# Side-chain preferences of an antibody Fv modelled against a DUF721 domain

The surface covered by the binder was largely helical, with charged and nonpolar side chains interspersed and neighbouring loops at its edges. It belonged to a DUF721 domain-containing protein from Candidatus Moranbacteria, and the binder was an antibody Fv.

Target sequence: MKSLRDLLNKKNVGKAAEADAKTIESVFFDVLGKELKNVERSDVREVKVKDKKILVRTIHPAVASEIWRKREKIKNKINEELGKETVEVIKAK

Starting Fv: VH: EVQLQQSGAELVKPGASVKLSCTSSGFTFTLSYSQWVKQRPEEGLEWIGRINPRSGRTKYDPKFQGKATITVDTSSNTAYLQLNSLTSEDTALYYCTRLALSGGIQAQYWGQGTLVTVSA VL: DIQMTQSPASLSASVGETVTITCRASGNIFNSLSWFQQKQGKSPQLLVYSASNLADGVPSRFSGSGSGTQYSLKINSLQPEDFGTYYCQHNSIDESTFGGGTKLEIK

All structures and all judgements of binding were computed, and none was measured. Each mutant was built on the best design so far, the incumbent, and compared with it. Binder residues are marked VH or VL and numbered sequentially along each chain, without an antibody numbering scheme; unmarked residues belong to the target.

## 1. VL serine 32 to arginine

VL Ser32, in CDR-L1, had no steady contact with the target. With arginine in its place, the Fv was predicted to bind about as tightly as before. The pose shifted, and the arginine lay against Asp30 and hydrogen-bonded to Ser26, including its backbone. These exposed polar contacts may only have repaid the cost of ordering a flexible side chain, and the mutation was not kept.

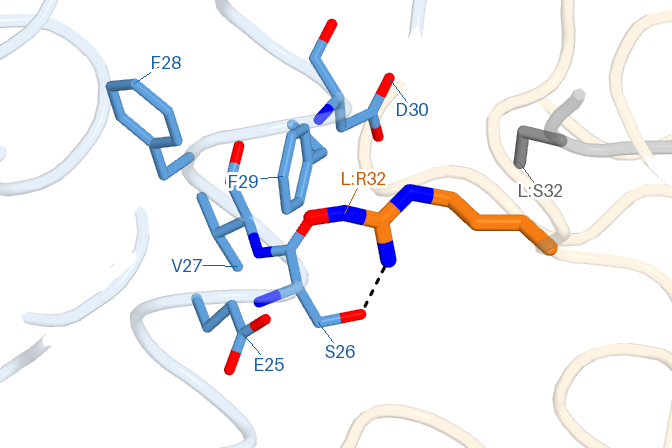
VL serine 32 to arginine near Ser26 and Asp30, with the old side chain gray, the new one orange and target residues blue. Each close-up shows one of several predicted models, with close polar atoms joined by dashes; the text counts only contacts that most of the models share.

## 2. VH arginine 54 to asparagine and VL phenylalanine 30 to leucine

VH Arg54, in CDR-H2, rested on Ala16, while VL Phe30, in CDR-L1, covered Phe29, Leu32, Gly33, Val39, Glu40 and Arg41. Together, the mutations seemed to diminish predicted affinity, and both were discarded. The mutant could not be placed on the target with confidence. Leucine might have filled the broad patch poorly, but the two effects could not be separated.

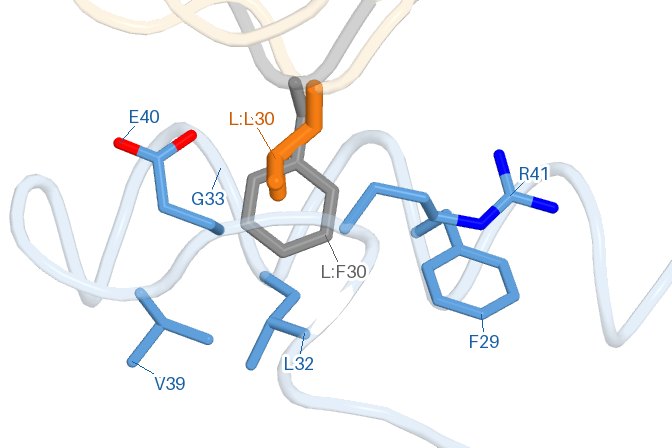
VL phenylalanine 30 to leucine, with Phe29, Leu32, Val39 and Arg41.

## 3. VH leucine 31 to tyrosine and VH arginine 50 to lysine

VH Leu31, in CDR-H1, touched Ala19, and VH Arg50, in CDR-H2, formed a salt bridge with Glu81. With both mutations, the modelled complex seemed more tightly bound, and this mutant became the incumbent.

In a shifted pose, the tyrosine lay against Thr23, Val27, Glu81 and Leu82 and hydrogen-bonded to Glu81, whereas the lysine made no steady contact. VH Tyr33 and VH Arg57 lost their bonds to Glu81 and VH Ile105 left Ser26, while VH Leu101 settled against Thr23. The tyrosine was the likelier contributor, although this pair alone could not establish that.

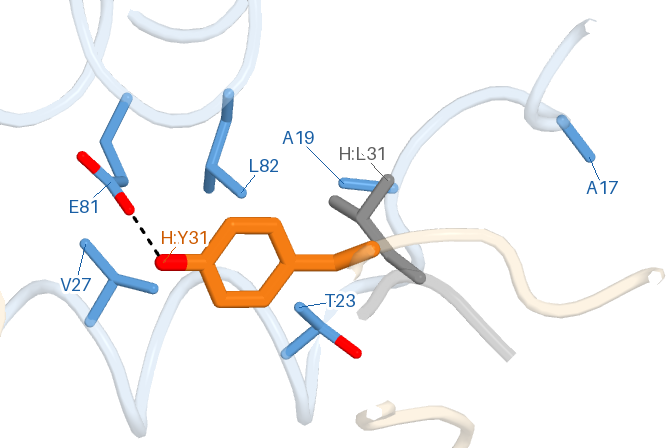
VH leucine 31 to tyrosine, with Ala19, Thr23, Val27, Glu81 and Leu82.

## 4. VL aspartate 94 to phenylalanine

VL Asp94, in CDR-L3, formed a salt bridge with Lys77. The phenylalanine mutant was predicted to be tighter than the incumbent and succeeded it. The ring packed against Val31, Lys34 and Lys77. Nearby, VL Ser92 came to rest on Asp30 and VL Ile93 on Val27, which VH Tyr31 relinquished. Lysine has a long hydrocarbon stem, and covering such stems together with a valine was probably worth more than an exposed ion pair.

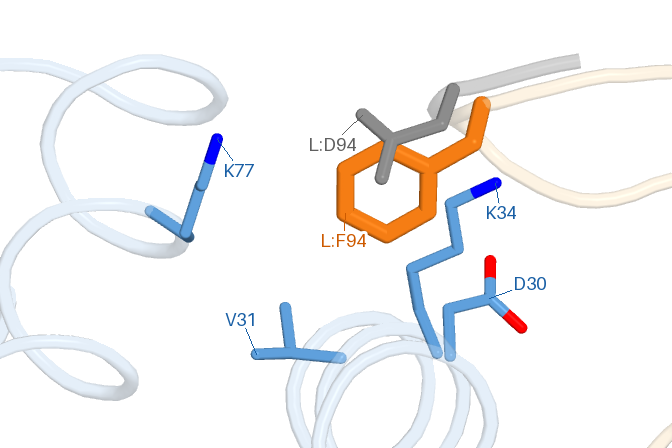
VL aspartate 94 to phenylalanine, with Val31, Lys34 and Lys77.

## 5. VH tyrosine 31 to leucine

VH Tyr31 touched Thr23, Glu81 and Leu82 and hydrogen-bonded to Glu81. Relative to the incumbent, restoring leucine made the predicted interaction weaker, so tyrosine stayed. The pose shifted, and leucine reached Thr23 and Leu82 but not Glu81. This reversion isolated the value of the tyrosine, which probably lay in combining a broad ring with a hydroxyl for the carboxylate.

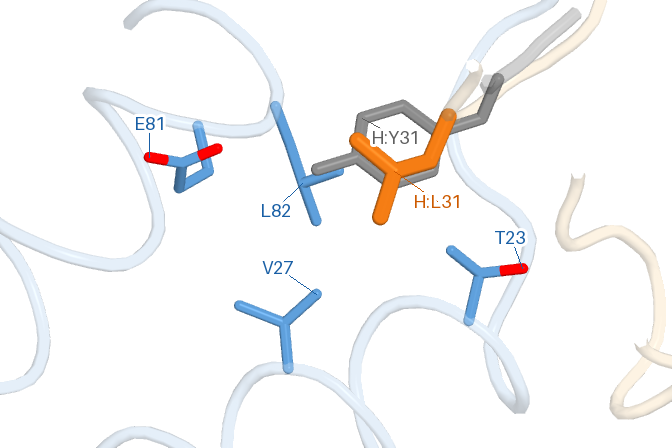
VH tyrosine 31 to leucine near Thr23, Glu81 and Leu82, with the old binder laid onto the new pose.

## 6. VL phenylalanine 30 to asparagine

VL Phe30 still covered the patch formed by Phe29, Leu32, Gly33 and Val39 to Arg41. The asparagine mutant was predicted to bind far more loosely and was rejected. Only the contact with Arg41 survived, suggesting that a small polar amide could not replace the ring on this largely nonpolar surface.

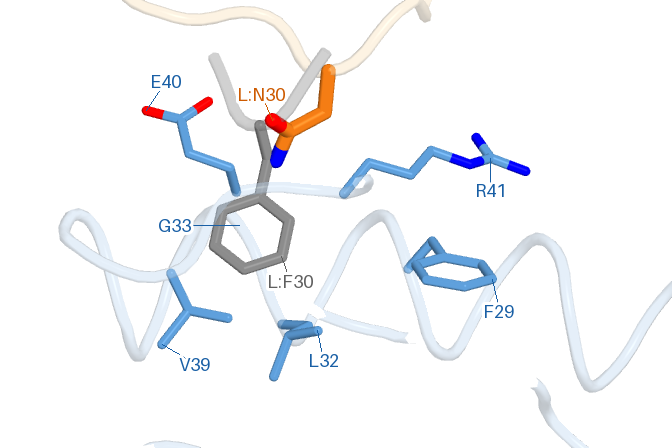
VL phenylalanine 30 to asparagine, with Phe29, Leu32, Val39 and Arg41.

## 7. VH tyrosine 31 to isoleucine

VH Tyr31 lay between Thr23 and Leu82, bonded to Glu81. Isoleucine seemed to lower the computed affinity and was not retained. In a shifted pose it touched Ala19, Thr23 and Leu82, and VH Asn77 met Val13. Like leucine, it missed Glu81, so aliphatic packing alone appeared insufficient.

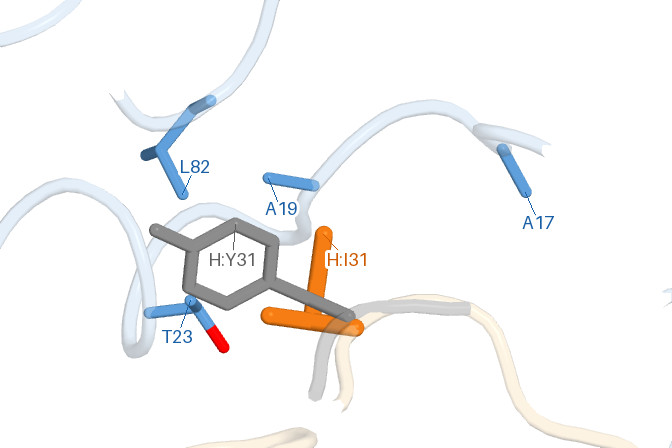
VH tyrosine 31 to isoleucine near Ala19, Thr23 and Leu82, with the old binder laid onto the new pose.

## 8. VL asparagine 31 to aspartate

VL Asn31, in CDR-L1, only grazed Arg41. With aspartate, the modelled complex seemed just as tightly bound, and the incumbent stood. The contact remained marginal and no salt bridge formed, which may explain why the complementary charge brought no benefit.

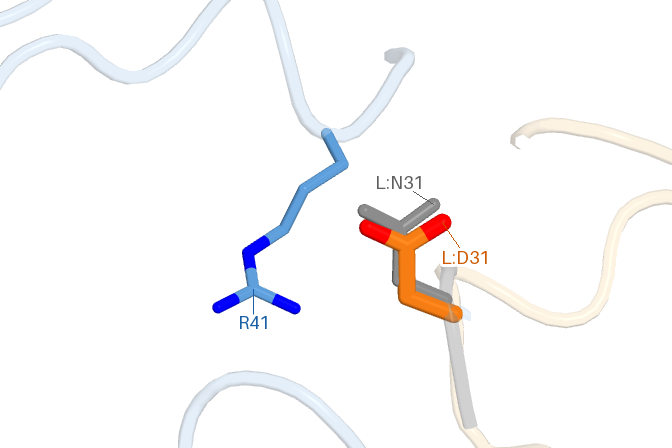
VL asparagine 31 to aspartate, beside Arg41.

## 9. VL phenylalanine 30 to tryptophan

VL Phe30 lay across Phe29, Leu32, Gly33, Val39, Glu40 and Arg41. The tryptophan mutant was predicted to be tighter and became the incumbent. It preserved all those contacts, extended to Val44 and hydrogen-bonded to the backbone of Val39. The indole probably suited the site because it offered both a larger nonpolar face and an NH donor.

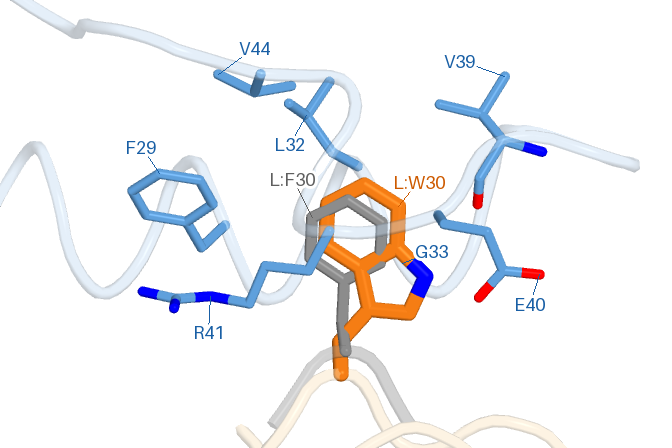
VL phenylalanine 30 to tryptophan, with Phe29, Leu32, Val39, Arg41 and Val44.

## 10. VH tyrosine 31 to leucine, with VL Trp30 present

VH Tyr31 had kept its contacts with Thr23, Glu81 and Leu82. Relative to the new incumbent, leucine weakened the predicted interaction and was set aside. It touched only Thr23. VH Tyr33 took over packing and hydrogen bonding at Glu81, and VL Phe94 reached Asp30, but these adjustments apparently did not compensate. A bond to Glu81 from elsewhere therefore seemed no substitute for the tyrosine's whole fit.

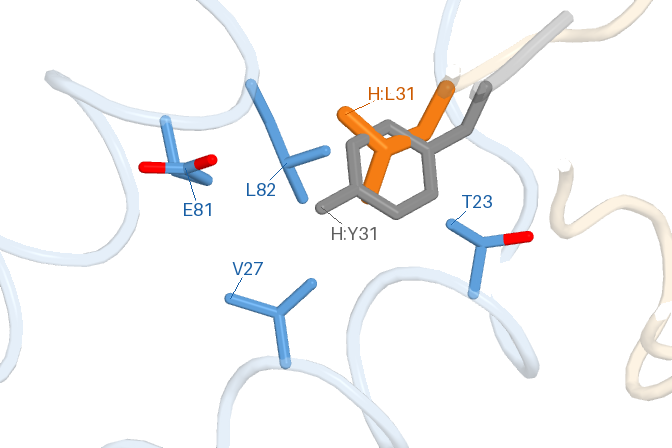
VH tyrosine 31 to leucine, with Thr23, Val27, Glu81 and Leu82.

## 11. VH serine 102 to histidine and VL serine 32 to arginine

VH Ser102, in CDR-H3, brushed Asp20 and Thr23, and VL Ser32 by now hydrogen-bonded to Asp30. The double mutant was predicted to bind much like the incumbent, which was retained. The histidine hydrogen-bonded to Asp20, the arginine bonded to Ser26 and formed a salt bridge with Asp30, and VH Arg57 paired with Glu80. These polar contacts may have been little better than the water and the serine bond they displaced.

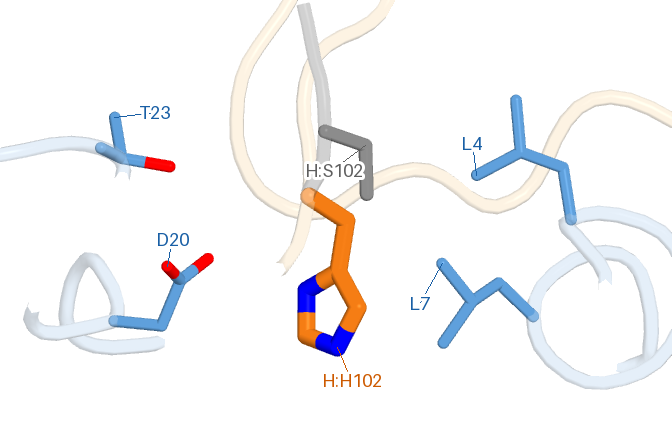
VH serine 102 to histidine, with Asp20 and Thr23.

## 12. VH glutamine 108 to glutamate

VH Gln108, in CDR-H3, had no steady target contact. Glutamate seemed to diminish predicted affinity and was dropped. It made no steady contact either, but VH Tyr31 moved from Thr23 and Glu81 to Ala19, while VH Tyr33 bonded to Glu81. The loss may have been indirect, although the contacts did not explain why the tyrosine moved.

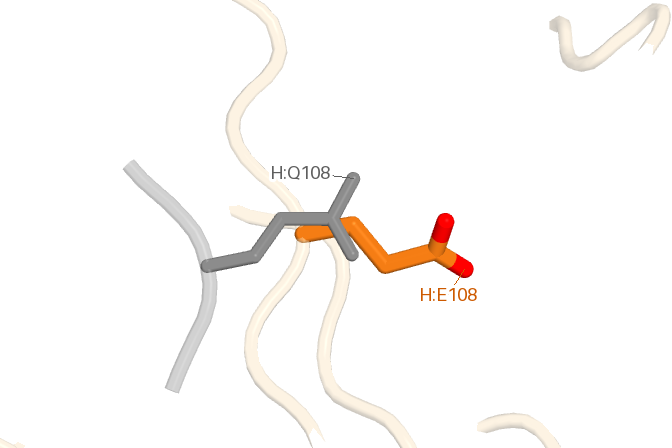
VH glutamine 108 to glutamate, with no target residue near enough to be drawn.

## 13. VL serine 92 to lysine

VL Ser92, in CDR-L3, sat against Asp30. With lysine, the modelled complex seemed far more loosely bound, and serine was kept. The lysine touched Asp30 without forming a salt bridge, and the hydrogen bonds from VL Asn28 to Glu40 and from VL Trp30 to Val39 disappeared. A long cationic side chain close to Lys34 may have crowded the site and unsettled CDR-L1.

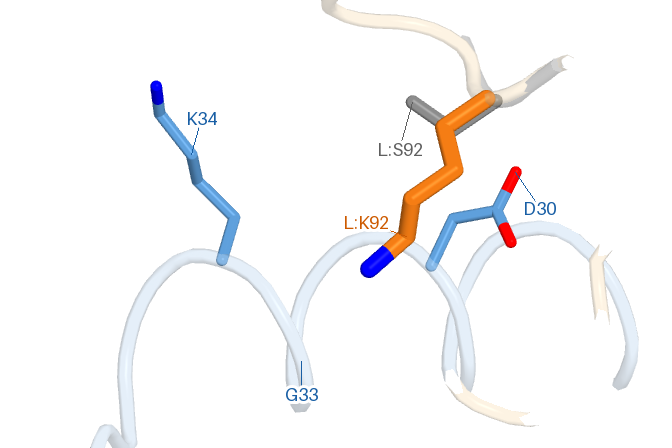
VL serine 92 to lysine, with Asp30, Gly33 and Lys34.

## 14. VH serine 55 to threonine

VH Ser55, in CDR-H2, made only glancing contact with Glu80. The threonine mutant was probably indistinguishable from the incumbent in predicted binding and was not adopted. The pose shifted and VL Phe94 reached Asp30, but the threonine merely skimmed Glu80 and Glu81, presumably leaving its extra methyl group little to bury.

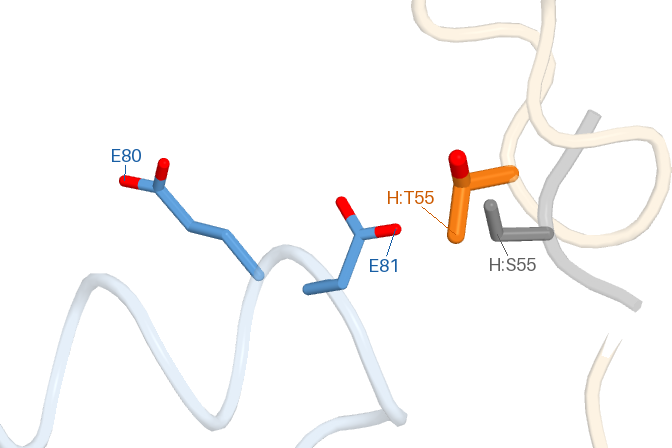
VH serine 55 to threonine, with Glu80 and Glu81.

## 15. VH tyrosine 31 to leucine and VL serine 32 to arginine

VH Tyr31 engaged Thr23, Glu81 and Leu82, and VL Ser32 hydrogen-bonded to Asp30. Relative to the incumbent, the pair made the predicted interaction weaker, and neither was kept.

Leucine touched Thr23 and Leu82, arginine formed a salt bridge with Asp30, and VH Tyr33 bonded to Glu81. VH Leu101 lost its packing on Thr23, and the bonds from VL Asn28 to Glu40 and from VL Trp30 to Val39 were lost. Given the earlier single mutants, removal of the tyrosine was the likelier cause.

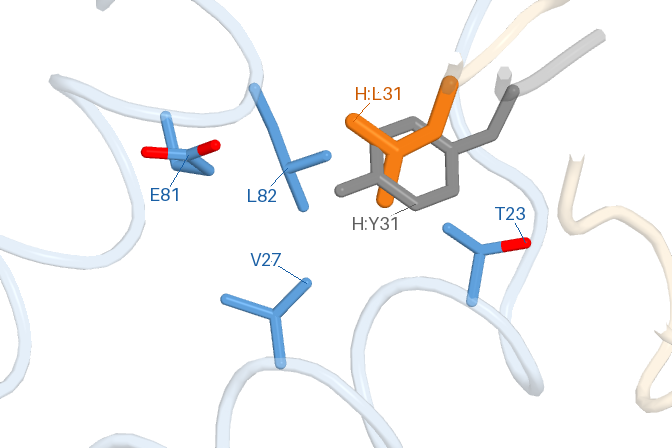
VH tyrosine 31 to leucine, shown with Thr23, Glu81 and Leu82.

## The resulting design and the preferences of the target

The best design was mutant 9, which carried VH Tyr31, VH Lys50, VL Trp30 and VL Phe94. It was predicted to bind far more tightly than the starting Fv, with a confidently modelled interface.

Final Fv: VH: EVQLQQSGAELVKPGASVKLSCTSSGFTFTYSYSQWVKQRPEEGLEWIGKINPRSGRTKYDPKFQGKATITVDTSSNTAYLQLNSLTSEDTALYYCTRLALSGGIQAQYWGQGTLVTVSA VL: DIQMTQSPASLSASVGETVTITCRASGNIWNSLSWFQQKQGKSPQLLVYSASNLADGVPSRFSGSGSGTQYSLKINSLQPEDFGTYYCQHNSIFESTFGGGTKLEIK

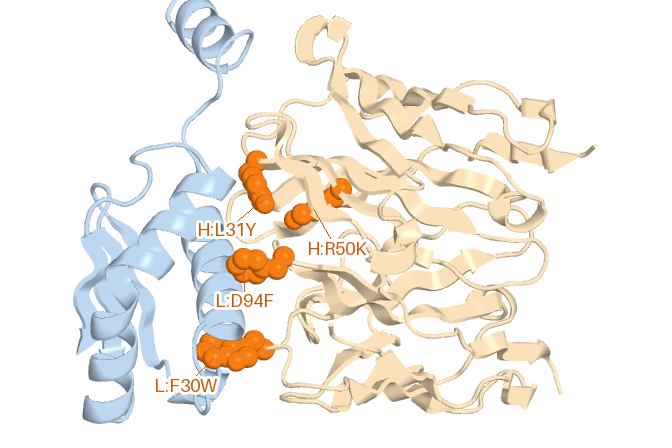
The whole final complex, with the target pale blue, the binder pale orange and the side chains that differ from the start as orange spheres.

The predictions favored aromatic side chains at three positions. VL 30 suited a large ring, best of all tryptophan, spanning the patch from Phe29 to Val44 and bonding to the Val39 backbone. VH 31 suited tyrosine, covering Thr23 and Leu82 while bonding to Glu81. VL 94 suited phenylalanine, against Val31 and the stems of Lys34 and Lys77. VL Ile93 and VH Leu101 supported these with packing and backbone hydrogen bonds at Asp30 and Thr23 respectively, though neither was varied, and VH Lys50 was never tested alone.

The predictions disfavored a small polar residue at VL 30, aliphatic residues at VH 31, lysine in place of the compact serine at VL 92, and glutamate at VH 108. The polar substitutions tried at VL 31, VL 32, VH 55 and VH 102 brought no clear gain. Although this surface was rich in charge, the models favored covering its nonpolar patches with rings, some also donating a hydrogen bond, over adding ion pairs.